# Seeing a Rieske Domain Through Nanobody Side Chains

The target is a bacterial Rieske domain-containing protein.

Target sequence: MSAFVKAARVAELAPGTMKQVAIGPRRVLLANVGGQFFAVDDTCTHEDASLSRGVLRGEWVKCPLHGSRFNVRTGEVVEDPASETLATYPVRIEGDEVWIGTPS

Starting nanobody, numbered sequentially along the chain: EVQLVESGGGLVQPGGSLTLSCAASGSLSGFLIVAWYRQAPGKKRELVAGILSDGSTEYMDSVKGRFTISRDNAKNSVYLQMNSLRAEDTAVYYCAAIGRRGGLYQWYWGQGTLVTVSS

Folding the sequences together gives this model.
Amino acid sequence: MSAFVKAARVAELAPGTMKQVAIGPRRVLLANVGGQFFAVDDTCTHEDASLSRGVLRGEWVKCPLHGSRFNVRTGEVVEDPASETLATYPVRIEGDEVWIGTPS
Amino acid sequence: EVQLVESGGGLVQPGGSLTLSCAASGSLSGFLIVAWYRQAPGKKRELVAGILSDGSTEYMDSVKGRFTISRDNAKNSVYLQMNSLRAEDTAVYYCAAIGRRGGLYQWYWGQGTLVTVSS
Repeated sequence: MSAFVKAARVAELAPGTMKQVAIGPRRVLLANVGGQFFAVDDTCTHEDASLSRGVLRGEWVKCPLHGSRFNVRTGEVVEDPASETLATYPVRIEGDEVWIGTPS
Repeated sequence: EVQLVESGGGLVQPGGSLTLSCAASGSLSGFLIVAWYRQAPGKKRELVAGILSDGSTEYMDSVKGRFTISRDNAKNSVYLQMNSLRAEDTAVYYCAAIGRRGGLYQWYWGQGTLVTVSS
């Protein structure tokens, strides 16, 4: 059973927006895509840039440093120069609260 | 589905007050959260204040103590009392009702009302 922690309230994340949240020592990008919430590592795997400082469009986040793009649902790289996937985190919604578990 | 109409925006001097109103075309009692957001030019839309169906509230840090959200379910309305206004509060303010439909959270947005804080 994965440990879940409260990371945000639903209203903090309108569709098409994202934010960085802290889960213990980890920096996690939490995104709302069309009413569904996804969580991935906030650190770009190409160079240590904060993805939440970039641009979210649909299911894709673009790193602000060199423009790598990742799918926030799966963590997969969809545009280089990054070549490593992001870890994904399980998300559970309870009422108005967004909860994030340990990475799978 | 609900339609939301904001009103009460306008030009106000720093330190002044405005009350924003959000009138719904139908009952707000079926929504989990009703909230005010704002968007300044060139910035992302951000949550200002939210009120849940149980009456609990949340505010962004920069408006705590200055803004108060309230709701009147009999009038299907939500209000934002804005006091001690600052230039940084200048934005288009949007009312939103947030509910869950088909397993997805949905935002129903108003069209916005402009608040300008200027000397």

All structures and binding changes described here are computed predictions, and none has been checked by experiment.

## Trial 1: What happens with L32N/Y105R?

The nanobody's Leu32, in CDR1, rests against target Asp96. Its Tyr105, in CDR3, contacts target Val10, Phe37 and Ile93 and hydrogen-bonds to the backbones of Gly35 and Gly95.

Prediction: The variant scores far below the starting design, and no reliable binding pose emerges. Charged arginine probably suits that hydrophobic patch poorly, though this trial cannot separate the two swaps.

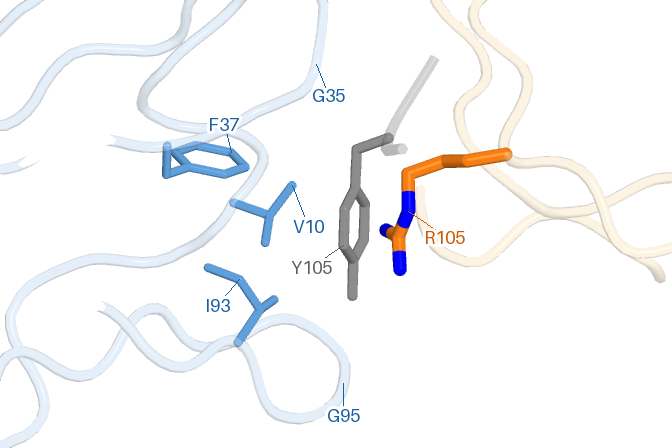
Y105R overlaid on the earlier pose near target Val10, Phe37 and Ile93, with the old side chain gray, the new one orange and target residues blue. These views use one predicted model apiece and draw its polar contacts as dashes; a bond that most other predictions lack is treated as absent in the text.

## Trial 2: How does E58K/I98P fare?

Glu58, in CDR2, forms a salt bridge with target Arg9 but also lies near the like-charged target Glu12. Ile98, in CDR3, touches target Ala11.

Prediction: This pair scores far below the start, with no dependable model of the complex. Lysine could repel target Arg9, and proline could distort the base of CDR3.

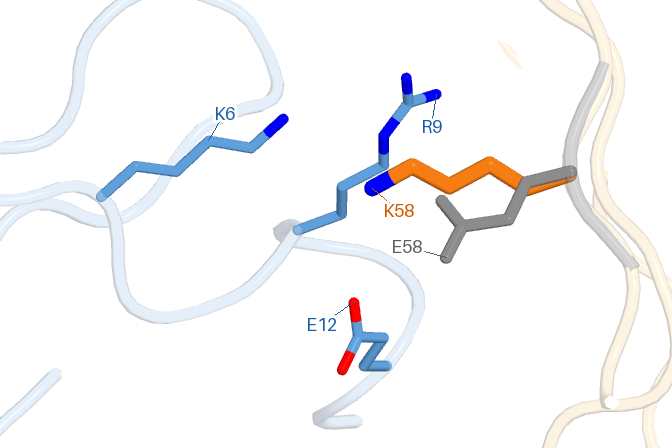
E58K overlaid on the earlier pose, beside target Lys6, Arg9 and Glu12.

## Trial 3: What does I98F/L104Q do?

Both swaps fall in CDR3. Ile98, against target Ala11, becomes aromatic, while Leu104, against target Gln36, becomes polar.

Prediction: The design scores far below the start and cannot be placed with confidence. Phenylalanine may be too bulky beside target Ala11, although losing the leucine could also matter.

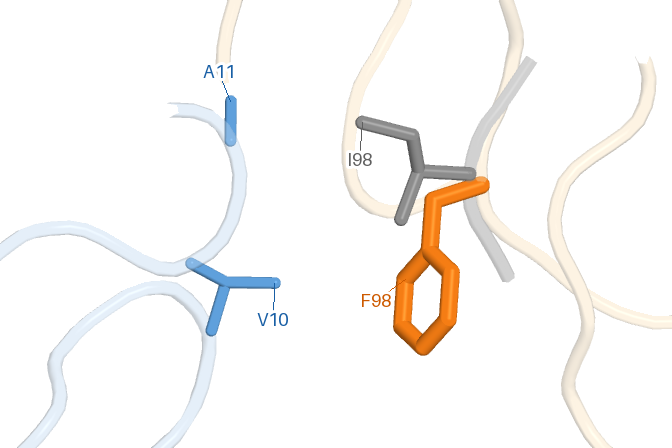
I98F overlaid on the earlier pose, next to target Val10 and Ala11.

## Trial 4: What about I33D/W107M?

Ile33, in CDR1, sits against target Val10 and Ala11. Trp107, in CDR3, spreads across target Val10, Leu13, Ala14 and Pro15.

Prediction: Together these swaps score far below the start, leaving the pose unresolved. One brings a charge to a nonpolar surface and the other removes a broad ring, so either could be responsible.

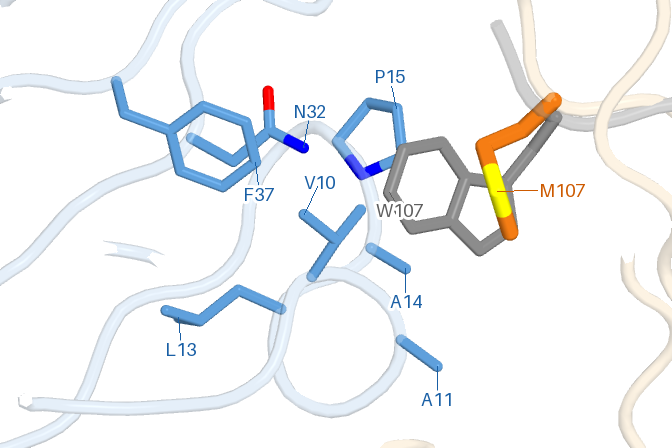
W107M overlaid on the earlier pose, among target Val10, Leu13, Ala14 and Pro15.

## Trial 5: What does I98R do alone?

Here Ile98, the CDR3 neighbor of target Ala11, gives way to a long, positively charged side chain.

Prediction: The single swap scores far below the start, and no convincing complex forms. The likely reason is that this spot suits a compact hydrophobic residue on an undistorted backbone, which also fits the proline and phenylalanine variants.

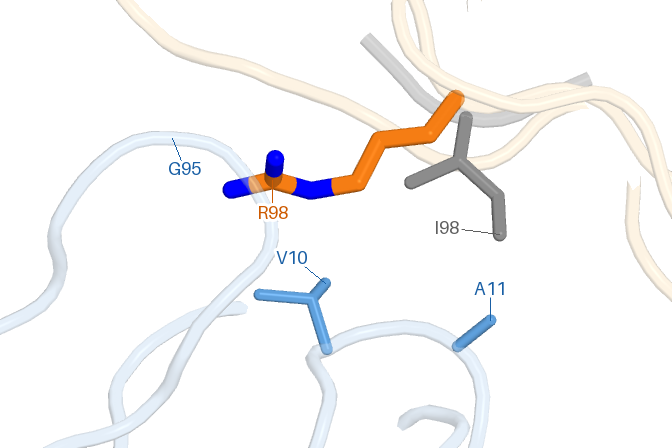
I98R overlaid on the earlier pose, near target Val10, Ala11 and Gly95.

## Trial 6: Where does L104F/Y105D land?

In CDR3, Leu104 touches target Gln36, and Tyr105 covers target Val10, Phe37 and Ile93. The first position gains a ring, while the second trades its ring for an acid.

Prediction: It scores far below the start, with contacts too uncertain to interpret. Burying aspartate against nonpolar side chains is probably costly, though Phe104 may contribute.

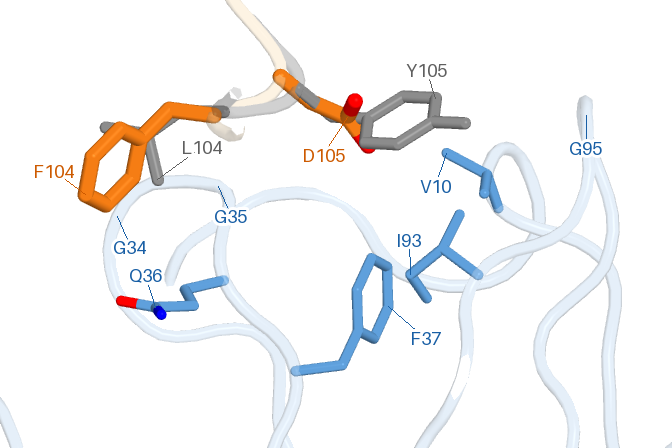
L104F/Y105D with target Val10, Gln36, Phe37 and Ile93.

## Trial 7: How does L52T/L104R compare?

Leu52, in CDR2, leans on target Asp96, and Leu104, in CDR3, on target Gln36. Both replacements are more polar.

Prediction: This variant scores above the start and becomes the best design so far. Thr52 still touches target Asp96. Arg104 lies along target Gly35 and Gln36, hydrogen-bonding to Gln36 and the backbone of Gly34.

Those bonds plausibly outweigh the costs: Arg104 sits near the like-charged target Arg73, Tyr105 loses its bond to target Gly95, and framework Trp109 leaves target Ala14. Neither swap is tested alone, so the credit stays with the pair.

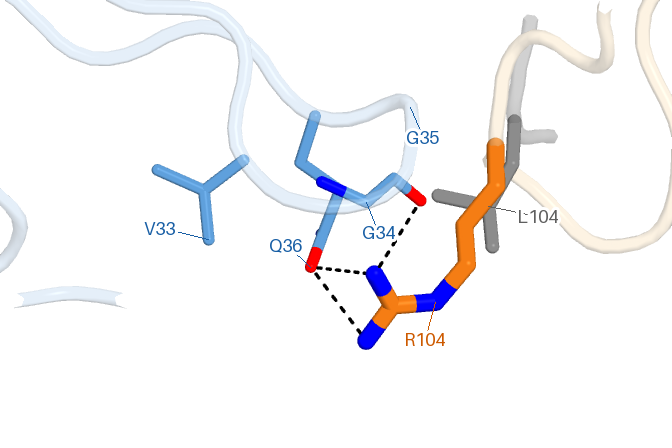
L104R beside target Val33, Gly34, Gly35 and Gln36.

## Trial 8: What follows from I33F/T52K?

With L52T/L104R carried forward, Ile33 in CDR1 contacts target Val10, Ala11 and Asp96. Thr52 in CDR2 meets that same aspartate.

Prediction: The result scores far below the best design so far and has no trustworthy pose. Lysine could in principle pair with the aspartate, but two larger side chains may crowd this area.

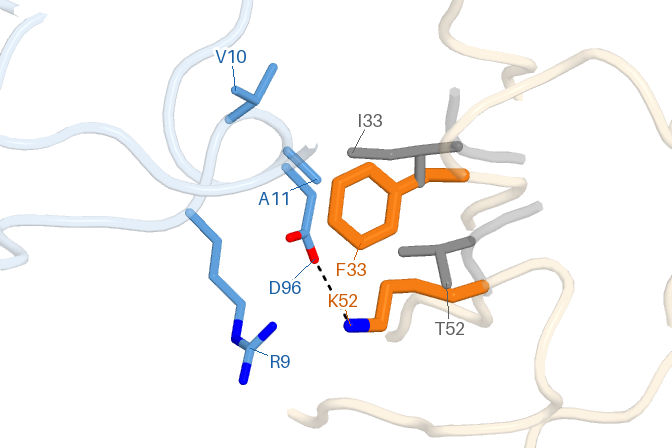
I33F/T52K with target Arg9, Val10, Ala11 and Asp96.

## Trial 9: What does Y105R do by itself?

Tyr105 now lies against target Val10, Gly35, Phe37 and Ile93, with a main-chain hydrogen bond to Gly35. This time the nanobody keeps Leu32.

Prediction: Y105R scores far below the best design so far, without a reliable placement on the target. This swap alone is enough, probably because arginine cannot replace an aromatic ring on a hydrophobic patch.

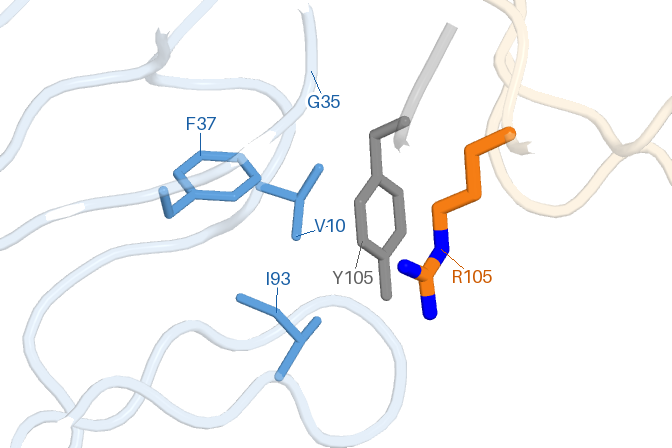
Y105R overlaid on the earlier pose, facing target Val10, Gly35, Phe37 and Ile93.

## Trial 10: How does I33W/R104L turn out?

Ile33, against target Val10, Ala11 and Asp96, grows into tryptophan. Arg104, hydrogen-bonded to target Gly34 and Gln36, returns to leucine.

Prediction: The combination scores far below the best design so far, and its binding geometry is unclear. Leucine's side chain cannot make arginine's hydrogen bonds, and tryptophan may not fit against the target helix.

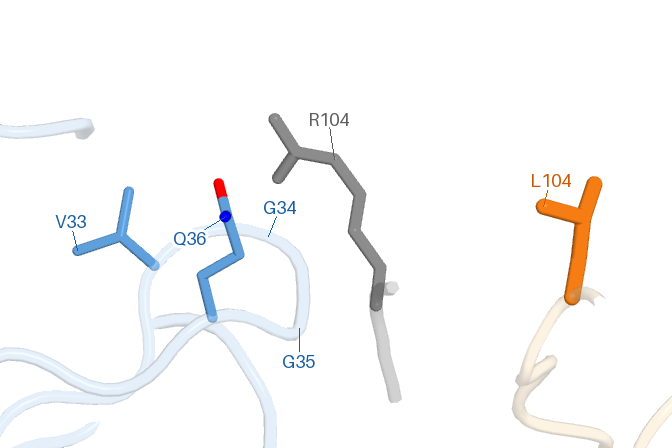
R104L overlaid on the earlier pose, alongside target Gly34, Gly35 and Gln36.

## Trial 11: What comes of R100W/W107Y?

In CDR3, Arg100 has no consistent contact with the target, while Trp107 covers target Val10, Leu13, Ala14 and Pro15.

Prediction: The pair scores above the best design so far, and both swaps are carried forward. Trp100 only grazes target Ile93. Tyr107 keeps the contact with target Pro15 and adds a hydrogen bond to target Asn32.

Elsewhere, framework Tyr37 and Lys44 reach target Ala14 and Thr17, respectively, and Tyr105 regains its bond to target Gly95. Thr52 and Ile98 lose their contacts, and Glu58 its salt bridge. The nanobody may settle into a better overall fit, but the gain cannot be assigned to one swap.

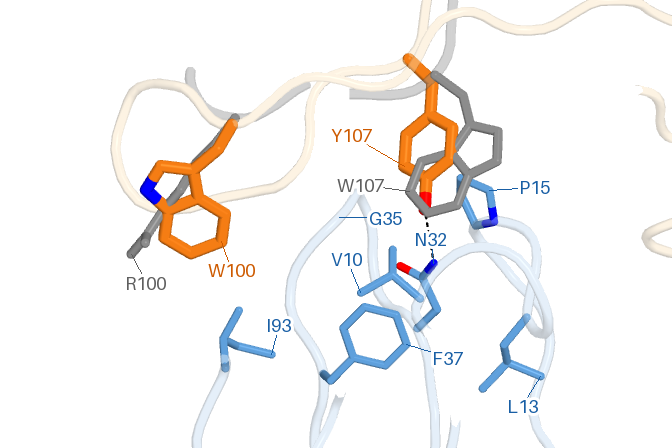
R100W/W107Y with target Val10, Pro15, Asn32 and Ile93.

## Trial 12: What is the effect of R104Y/Y107E?

Both CDR3 residues make hydrogen bonds: Arg104 to target Gly34 and Gln36, and Tyr107 to target Asn32. The tyrosine also rests on target Pro15.

Prediction: This design scores far below the best design so far and yields no credible pose. Tyrosine probably cannot copy arginine's bonding pattern, and glutamate offers the proline no ring to pack against.

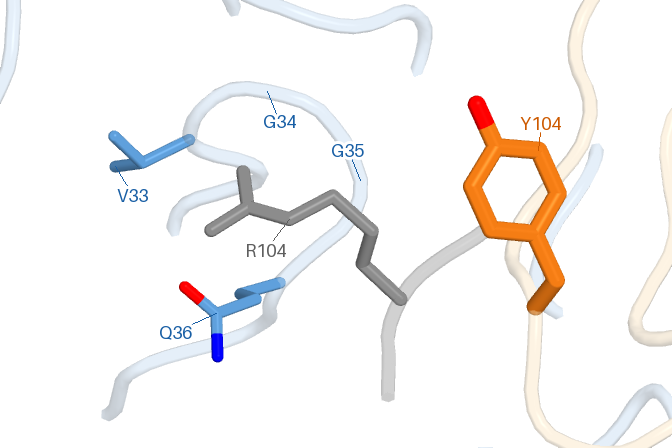
R104Y overlaid on the earlier pose, near target Gly34, Gly35 and Gln36.

## Trial 13: Where does I33F/W100P rank?

Ile33 in CDR1 still touches target Val10, Ala11 and Asp96, while Trp100 in CDR3 just brushes target Ile93.

Prediction: It scores far below the best design so far, with no well-defined complex. Proline may bend CDR3 unfavorably. Every variant with a ring at position 33 has also fared badly, which suggests limited room, although each carried a second swap.

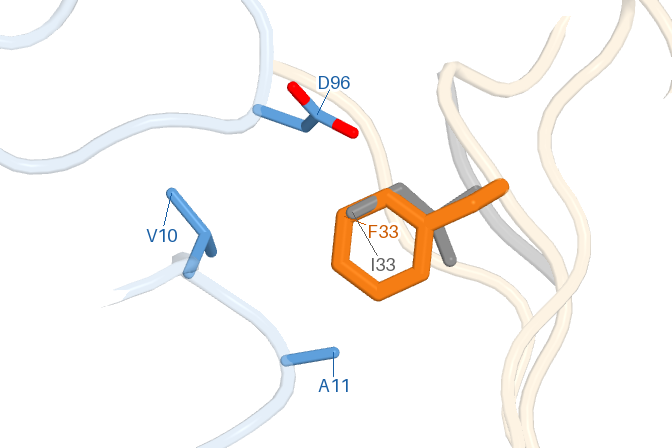
I33F beside target Val10, Ala11 and Asp96.

## Trial 14: What changes with Y105V/Y107F?

Tyr105 contacts target Val10, Gly35, Phe37 and Ile93, and bonds to the backbones of Gly35 and Gly95. Tyr107 touches target Pro15 and bonds to Asn32. Both swaps remove a hydroxyl from CDR3.

Prediction: The variant scores far below the best design so far. Val105 keeps the main-chain bond to target Gly35 and still meets Val10 and Phe37, but no longer reaches Ile93 or Gly95. Phe107 lies on target Val10, Ala14 and Pro15, without the Asn32 bond.

Other contacts shift too, including the return of Glu58's salt bridge. Lost reach and lost hydrogen bonds are plausible causes, suggesting that hydrophobicity alone is not enough here.

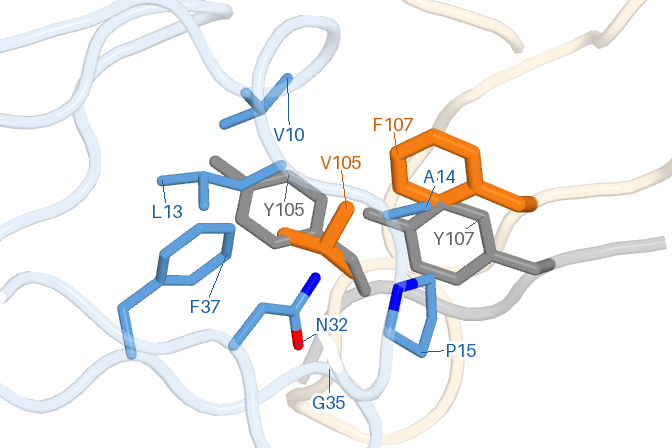
Y105V/Y107F with target Val10, Pro15, Asn32, Gly35 and Phe37.

## Trial 15: How does Y105Q perform?

Tyr105 pairs packing against target Val10, Phe37 and Ile93 with hydrogen bonds to the target backbone. Glutamine can also hydrogen-bond, through a flexible amide side chain.

Prediction: Glutamine scores far below the best design so far, and its position on the target is uncertain. Alongside the arginine, aspartate and valine variants, this points to a need for tyrosine's large ring, perhaps with its hydroxyl.

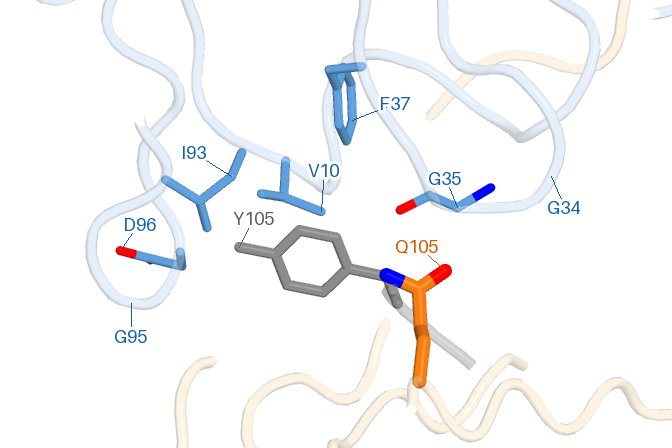
Y105Q overlaid on the earlier pose, among target Val10, Phe37, Ile93 and Gly95.

## Trial 16: What results from E58P/G103P?

Glu58 in CDR2 touches target Arg9 and sits near two like charges, target Glu12 and Asp96. Gly103 in CDR3 makes only glancing contact with target Gln36.

Prediction: The variant scores about level with the best design so far, and neither swap is kept. Pro58 makes no lasting contact, while Pro103 settles against target Gln36. Reduced repulsion and new packing may offset the lost contact, or both positions may simply matter little.

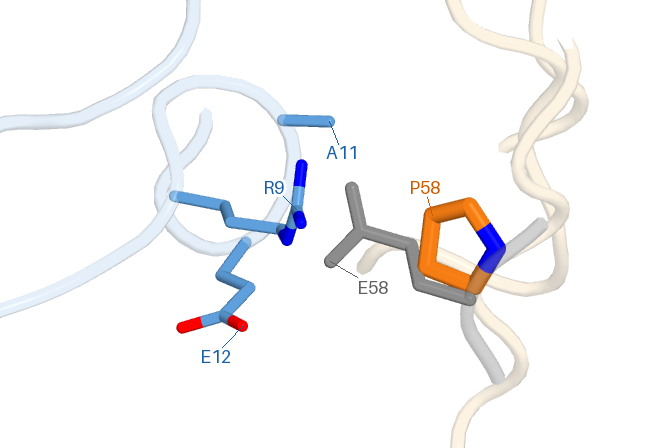
E58P near target Arg9, Ala11 and Glu12.

## Trial 17: What does L32S do?

Leu32 in CDR1 presses a nonpolar side chain against target Asp96. Serine is smaller and carries a hydroxyl.

Prediction: L32S scores above the best design so far and is kept. Ser32 hydrogen-bonds to target Asp96, and Tyr105 now touches and bonds to that aspartate too, giving up its bond to target Gly95. The exposed acid probably prefers hydrogen-bond donors to leucine. The earlier L32N does not contradict this, because it came with the damaging Y105R.

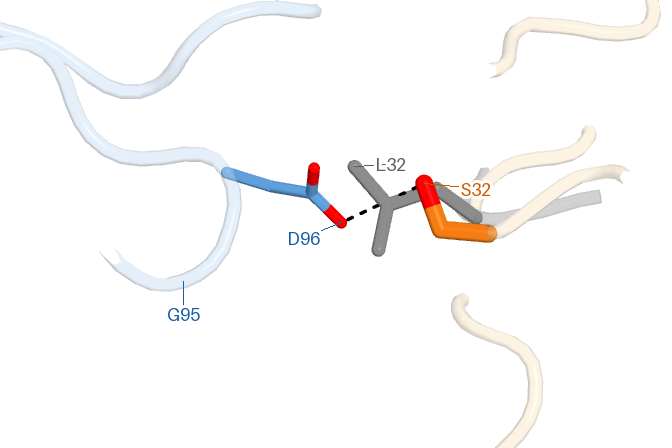
L32S beside target Gly95 and Asp96.

## What does this target want from a binder?

The best design overall carries L32S/L52T/R100W/L104R/W107Y. It scores far above the start, and its interface is predicted with confidence.

Final sequence: EVQLVESGGGLVQPGGSLTLSCAASGSLSGFSIVAWYRQAPGKKRELVAGITSDGSTEYMDSVKGRFTISRDNAKNSVYLQMNSLRAEDTAVYYCAAIGWRGGRYQYYWGQGTLVTVSS

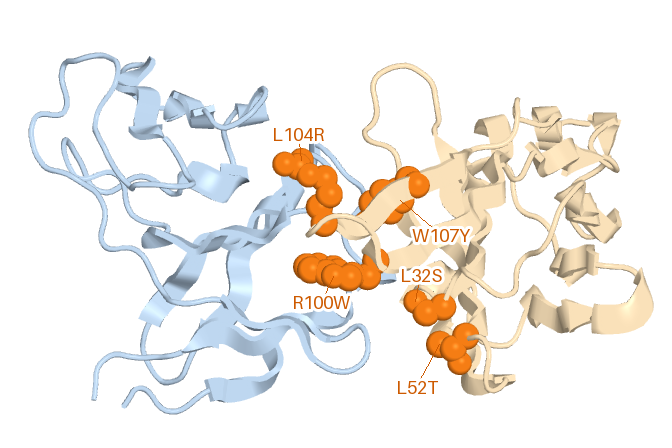
The whole final complex, with the target pale blue, the nanobody pale orange and side chains that differ from the start as orange spheres.

The predictions most clearly favor tyrosine at nanobody position 105, where it finally packs against target Val10 and Ile93 and bonds to Gly35 and Asp96. Around it they favor hydrogen-bond donors: serine at 32 for target Asp96, arginine at 104 for target Gly34 and Gln36, and tyrosine at 107 for target Asn32, with its ring on Pro15. Of those three, only serine was tested alone.

The target's short helix around Ala11 is met by the nanobody's Ile33, Tyr37 and Leu47, a largely hydrophobic set. Glu58 forms a salt bridge with target Arg9, though a variant lacking the glutamate held level.

The predictions argue against replacing Tyr105 with a charged or flexible polar residue, and against arginine at 98, where isoleucine remains the preferred choice. With less certainty, since the evidence comes from paired swaps, they also disfavor rings or an acid at 33, lysine at 52 or 58, proline or phenylalanine at 98, valine at 105, and nonaromatic residues at 107.